# Mutating a minibinder against a Massilia DUF6985 protein

The starting design is a 65-residue minibinder that sits against its target, a DUF6985 domain-containing protein from Massilia, using two strands, a loop and a helix.

Target: MTTLTDNIIGELSFNHTWSRPYQICFFDELMDVRLSLAGDETGFIQENQRSAYAHFNANLDFHLKTAEAAIFKYYLSVCYEYRERFGSEFADRMAPIITQEKELKILIKPTTVLIQESFDSDERIVGLLYDCSWDTSLGLAVKFINENIDEVGPQDIIL

Starting design: MPDFEKDLVIFLEVDDDGFVPYYAIYKKGKLKRQLADANIFKFLKDDLVEHLKRRLKDVFIVIEN

Backbone model:
């Protein structure tokens, strides 16, 4: 197993990405996820990736709470479209109508905090990745740029 | 026909099962982003292409096998 120790991010191992165990608070529950850095096996970590991790980690609980609220708003905006796609037989299971933010807890599951590369800017790009019940093919992501939410949507938004 | 020097171009490598394990994104002929192993996403090609074309204006998607 190839490992790399970074002064800011910590000890990483390569398994398809450079990654390590990480914990986040998800609807008041501590969850084990992966912290993953985009890149290849050469182990080069961009300075903006170190900066992205440092800024995000310094206010982690705030960002996670902000993401929960943003996901709720996003889900309300797309819920009926997904329900139409599922049809009456499956809509209540896969894309239920909800009225409270906390009801998201059983619909989504955080999996990854992704620190993206950027080759043409110094932007700090972080993606929160989730499995979600209403889109099992593309999942769900919250994209942060410089610690502000840029977009919530299927995971291709972080590419 | 895409103008690689001016356009947003996304290269997708698709495996035999229809998943996209690798991608590279170029803008104005310069590499903007890539992930040599995108297994963390587990995208199916058809769904990914449909969503990218809906979300992005003037994107050129190149499929490689």
């Amino acid at each position: 197993m190839t490992t790399l120790t970074d002064n800011i991010i910590g000890e990483l191992s390569f398994n398809h990405t450079w990654s390590r165990p990480y914990q986040i608070c998800f609807f008041d529950e501590l969850m084990d996820v992966r912290l993953s850095l985009a890149g290849d096996e050469t182990g080069f970590i961009q300075e903006n990736q170190r900066s992205a991790y440092a800024h995000f980690n310094a206010n982690l609980d705030f960002h996670l709470k902000t993401a929960e609220a943003a996901i709720f708003k996003y889900y309300l905006s797309v819920c009926y479209e997904y329900r139409e796609r599922f049809g009456s037989e499956f809509a209540d299971r896969m894309a239920p109508i909800i009225t409270q933010e906390k009801e998201l807890k059983i619909l989504i599951k955080p999996t990854t905090v992704l620190i993206q590369e950027s080759f043409d800017s110094d932007e700090r790009i972080v993606g929160l990745l989730y499995d979600c019940s209403w889109d099992t093919s593309l999942g769900l992501a919250v994209k942060f740029i410089n610690e502000n939410i840029d977009e919530v949507g299927p995971q291709d938004i972080i590419l | 026909m895409p103008d690689f020097e001016k356009d947003l171009v996304i290269f997708l490598e698709v495996d035999d099962d229809g998943f996209v394990p690798y991608y590279a994104i170029y803008k104005k002929g310069k590499l903007k982003r890539q992930l040599a192993d995108a297994n963390i996403f587990k995208f199916l090609k058809d769904d990914l292409v449909e969503h990218l074309k809906r979300r992005l204006k003037d994107v050129f998607i190149v499929i490689e096998n």

The binder's second and third strands meet target Q116, F119 and L159. Its loop sets F41 and F43 among target leucines, and its helix runs past target S137, L138 and D156. All structures and mutation effects here are computed, not measured.

## Q34Y + K42Q + R55D

Binder Q34 and K42 only graze the target, while R55 forms a salt bridge and hydrogen bond with target D156. When these mutations are introduced, the predicted complex is weaker, so the starting design remains the running best. No reliable pose emerges; an aspartate at 55 may repel target D156.

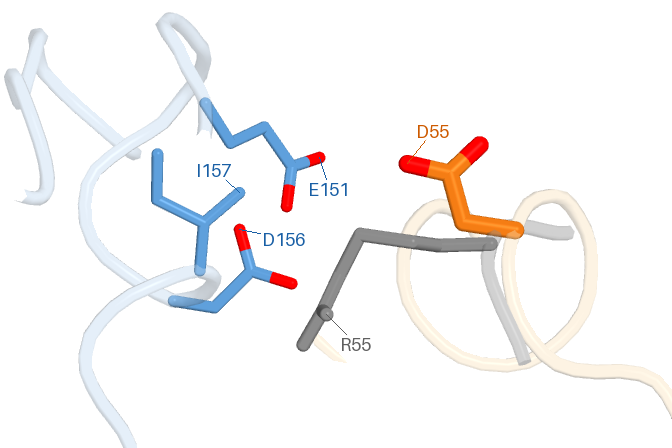
R55D near target E151, D156 and I157, with the old side chain gray, the new one orange and target residues blue. Throughout, dashed lines are the polar contacts of just the one model drawn; the discussion ignores those that don't recur across predictions.

## I25V + K42N

Binder I25 rests on target L159, and K42 brushes target S137. With both mutated, the binder is predicted to bind more readily and becomes the running best. V25 keeps its contact and N42 stays peripheral, while binder L44 gains a backbone hydrogen bond to target S137. The loop may settle better, though neither mutation is isolated.

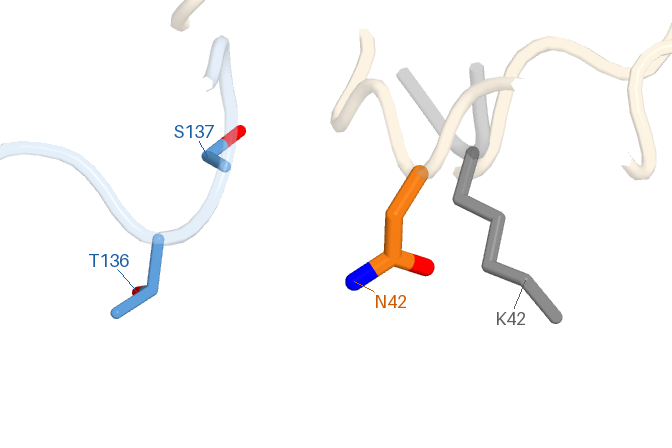
K42N beside target T136 and S137.

## K27R + K32E + F43L

Binder K27 has no lasting contact, K32 touches target D120, and F43 nestles among target L138, Q155, D156 and L159. By the model's reckoning, this variant is a far weaker binder than the running best. Its placement is uncertain. Leucine may underfill the phenylalanine's space, and E32 may repel target D120.

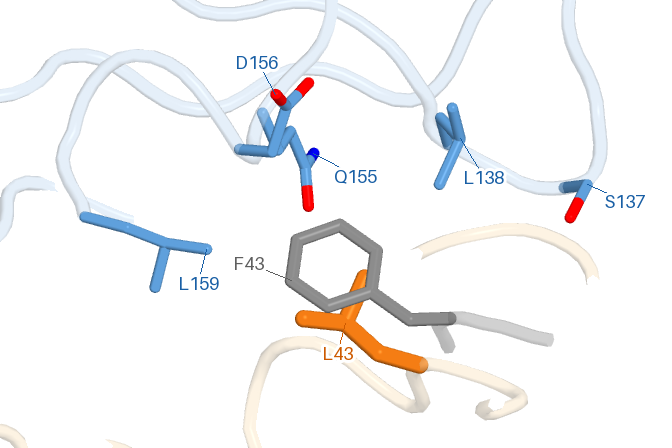
F43L among target L138, Q155, D156 and L159.

## Q34A + L44P + H51S

Binder Q34 skims the target, L44 makes a backbone hydrogen bond to target S137, and H51 lies against target L138, P154 and D156. Once these mutations are made, the modelled complex is about as tight, and the running best stands. P44 rests on target S137, while S51 loses histidine's packing but keeps its hydrogen bond to target D156. Gains and losses may cancel.

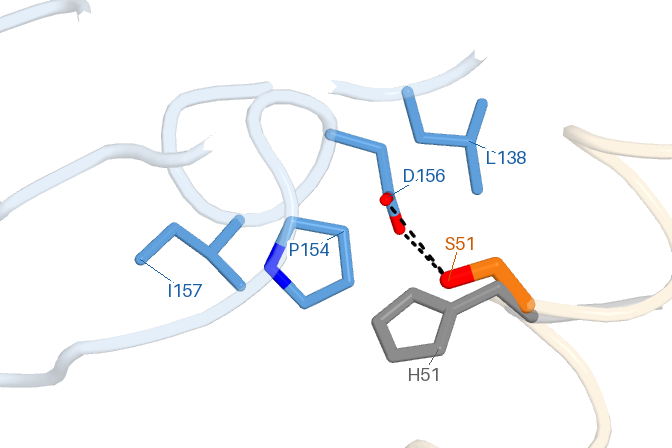
H51S near target L138, P154 and D156.

## L35Q + L44P + E64R

Binder L35 touches target A38, L44 hydrogen-bonds to target S137, and E64 has no stable contact. Carrying these mutations, the binder is expected to bind more readily, and all three are kept. Q35 hydrogen-bonds to the backbone of target G39, P44 meets target S137, and binder K32 regains a backbone bond with target F119. The new glutamine bond plausibly helps, but its share is unknown.

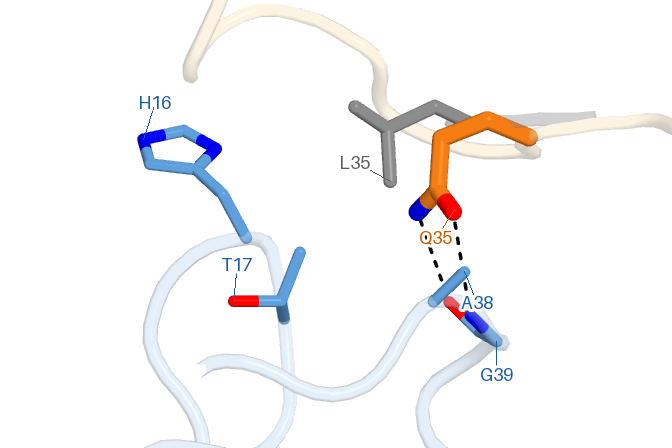
L35Q beside target A38 and G39.

## Y22S + Q34A + E50K

Binder Q34 leans on target F119, while Y22 and E50 make no consistent contact. The model rates this variant a stronger binder, making it the running best. A34 only skims target E117 and F119, binder Q35 adds packing against target G39, and V25 loses target L159. These contacts do not clearly explain the gain.

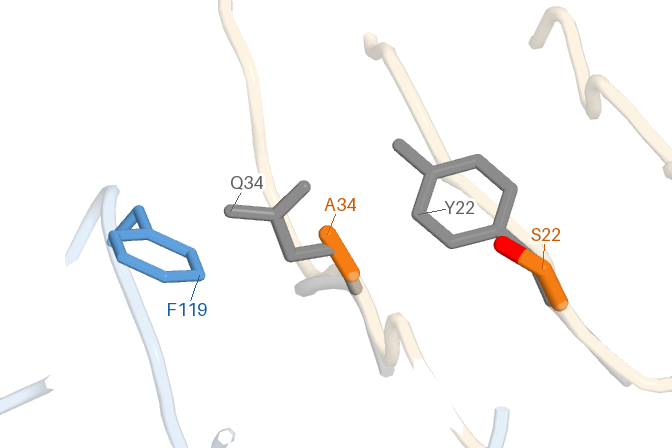
Q34A and Y22S, shown with target F119.

## A34E + F41H + P44S

Binder A34 is peripheral, F41 sits among target L114, L129, Q155 and I158, and P44 touches target S137. When these mutations are introduced, the predicted complex is much weaker, and they are dropped. No dependable pose remains. A polar histidine in a largely hydrophobic site is a likely cause, though it is not tested alone.

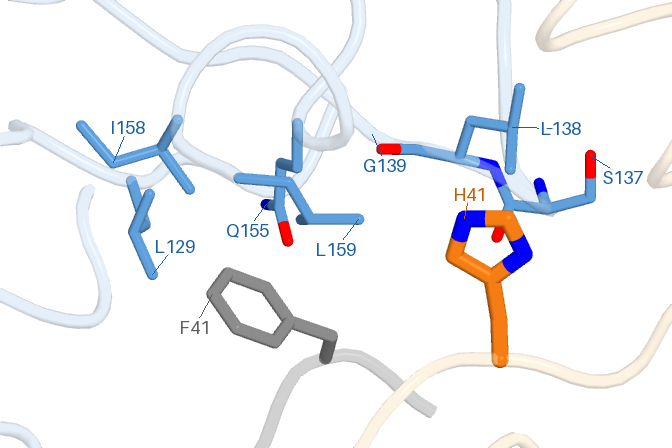
F41H, overlaid on the earlier pose, among target L114, L129, I158 and L159.

## L31F + R33P + D47L

Binder L31 touches target F119, R33 contacts target Q116 and hydrogen-bonds to the target's L159 backbone, and D47 hydrogen-bonds to target S137. So mutated, the binder is predicted to bind far less readily. It cannot be placed with confidence. Proline may distort the strand, and neither P33 nor L47 offers a side-chain hydrogen bond.

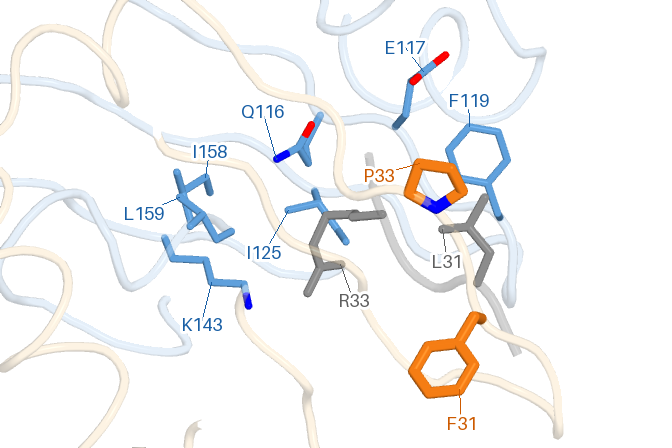
R33P and L31F, overlaid on the earlier pose, near target Q116, F119 and L159.

## D37Q + H51P + R54A

Binder D37 hydrogen-bonds to target H16, H51 does so to target D156, and R54 forms a salt bridge with target E81. The variant is computed to be a far weaker binder than the running best. Its pose is unresolved. Serine at 51 is tolerated in an earlier combination, so proline may hurt by breaking the helix; the other mutations could contribute.

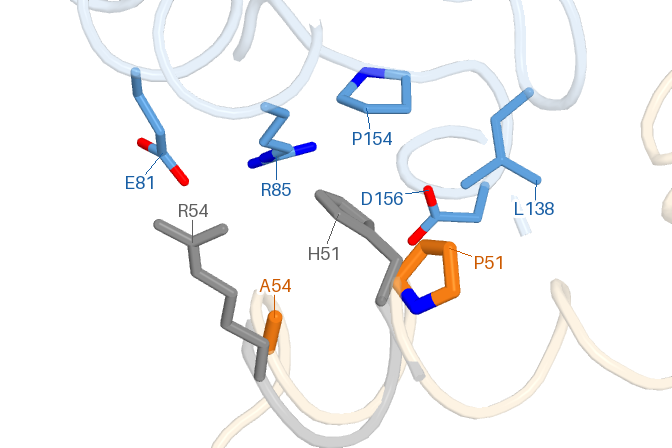
H51P and R54A, overlaid on the earlier pose, near target E81, R85 and D156.

## F41E

Binder F41 lies against target L114, L129, Q155 and I158. When glutamate replaces it, the modelled complex is much weaker, so phenylalanine stays. No convincing pose is found. This single mutation isolates position 41: losing the ring and burying a charge among hydrophobic side chains are both probably costly.

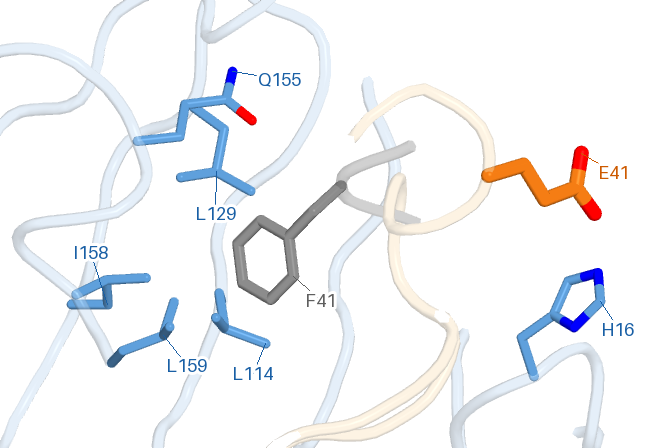
F41E, overlaid on the earlier pose, among target L114, L129, Q155 and I158.

## L48N + R54Q

Binder L48 rests on target D156, and R54 pairs with target E81 while lying near target R85. With these mutations, the binder is expected to bind much less readily. No trustworthy arrangement emerges. Asparagine suits helices and nonpolar packing less well than leucine, and glutamine cannot form the salt bridge; either could matter.

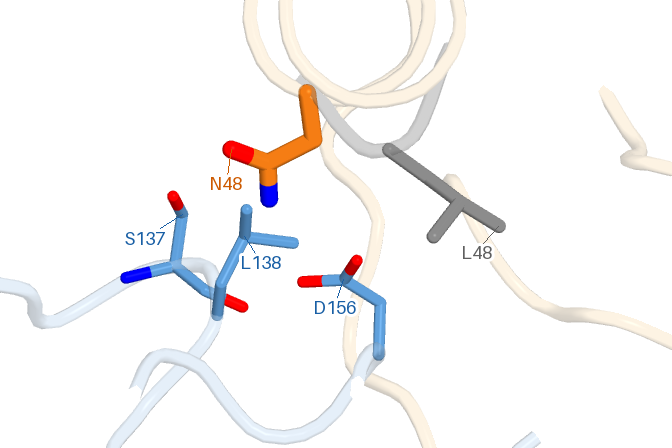
L48N, overlaid on the earlier pose, near target S137, L138 and D156.

## K32R + R55N

Binder K32 pairs backbones with target F119 and touches target D120, while R55 forms salt bridges with target E151 and D156. By the model's reckoning, this variant binds far more weakly than the running best. R32 merely brushes target F119, N55 disengages, and binder Y23 loses its hydrogen bond to target Q116. Both the strand and the helix appear to lose an anchor.

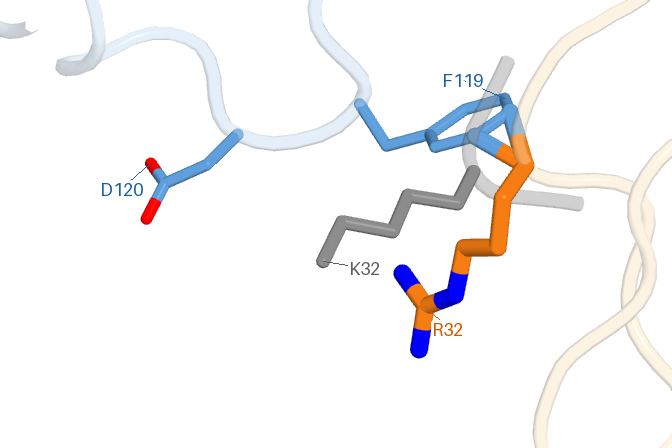
K32R beside target F119 and D120.

## N39S

Binder N39, in the loop, rests against target H16. When serine is introduced, the predicted complex is tighter, and the mutation is carried forward. S39 hydrogen-bonds to target H16, and binder F41 regains contact with target L159. The shorter side chain probably places its hydroxyl at a good distance from the histidine.

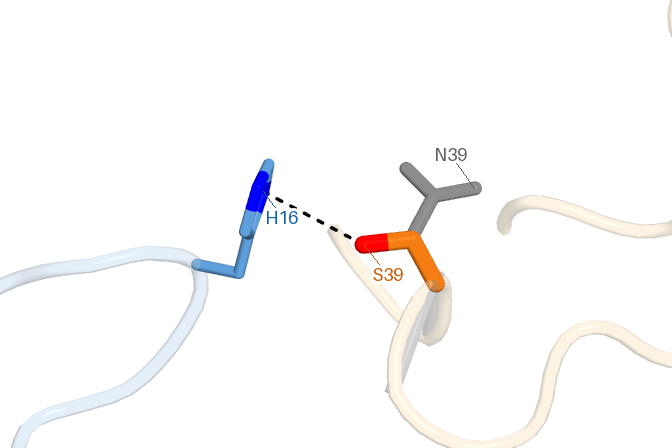
N39S beside target H16.

## L31E + R33Q + L52M

Binder L31 touches target F119, R33 contacts target Q116 and L159, and L52 meets target D156. With all three mutated, the binder is predicted to bind less readily, and the running best stands. E31 loses contact, Q33 and M52 only graze the target, and binder K32 loses its backbone bond to target F119. The third strand seems to loosen, although the like-charge pairing with target K143 is gone.

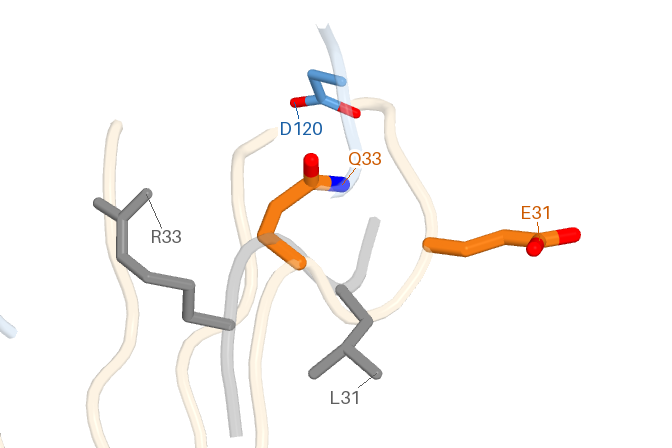
R33Q and L31E with target D120, the old binder overlaid on the new pose.

## A34P + L48I + R55V

Binder A34 skims target E117 and F119, L48 touches target D156, and R55 holds that aspartate through a salt bridge and a bond to its backbone. The model makes this variant a far weaker binder than the running best. P34 settles on target F119 and I48 adds target L138, but V55 disengages and binder K32 loses its backbone pairing. The added packing apparently cannot offset the lost polar bonds.

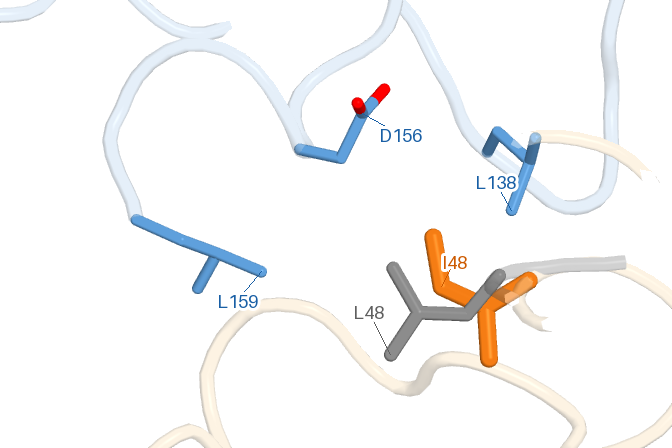
L48I near target L138, D156 and L159.

## D37S + I40F + L52Y

Binder D37 hydrogen-bonds to target H16, I40 lightly touches target S36, L114 and L129, and L52 rests on target D156. When these mutations are introduced, the computed complex is much weaker, and they are dropped. The pose is too uncertain to show why. Two larger rings may crowd the interface, and serine may not reach target H16.

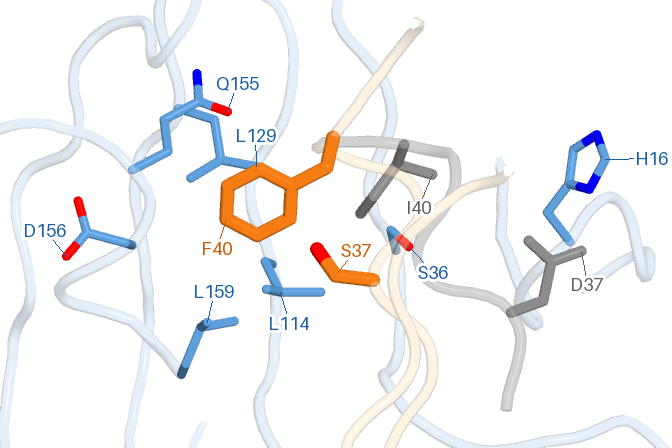
I40F and D37S, overlaid on the earlier pose, near target H16, S36, L114 and L129.

## The final design

The overall best is the N39S variant, which carries Y22S + I25V + Q34A + L35Q + N39S + K42N + L44P + E50K + E64R. It is predicted to bind far better than the starting design, through a confidently modelled interface.

Final design: MPDFEKDLVIFLEVDDDGFVPSYAVYKKGKLKRAQADASIFNFPKDDLVKHLKRRLKDVFIVIRN

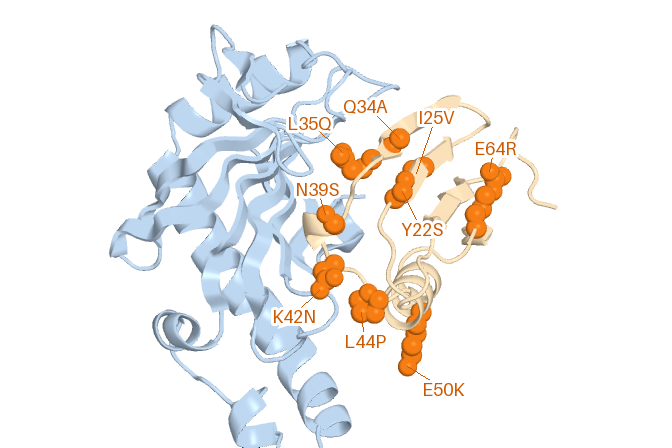
The final complex, with the target pale blue, the binder pale orange and side chains that differ from the start as orange spheres.

## What this target wants from a binder

The predictions favor large hydrophobic side chains in the binder's loop: F41 against target L114, L129 and I158, and F43 against target L138 and L159. Nearby, they favor a small hydrogen-bonding serine at 39, facing target H16. Only positions 39 and 41 are tested alone, so the other preferences are less certain.

On the binder's helix, they favor arginine at 55 facing target D156, since every variant replacing it fares worse, and retaining leucines at 48 and 52. On the third strand, they favor L31 against target F119, K32 pairing with that residue's backbone, R33 reaching target L159, and Q35 bonding to target G39.

The predictions argue against polar or charged residues at binder position 41 and, more tentatively, against added bulk at 40 and 52. Proline is accommodated in the loop at 44, but is best avoided at 33, 34 and 51, within the strand and helix.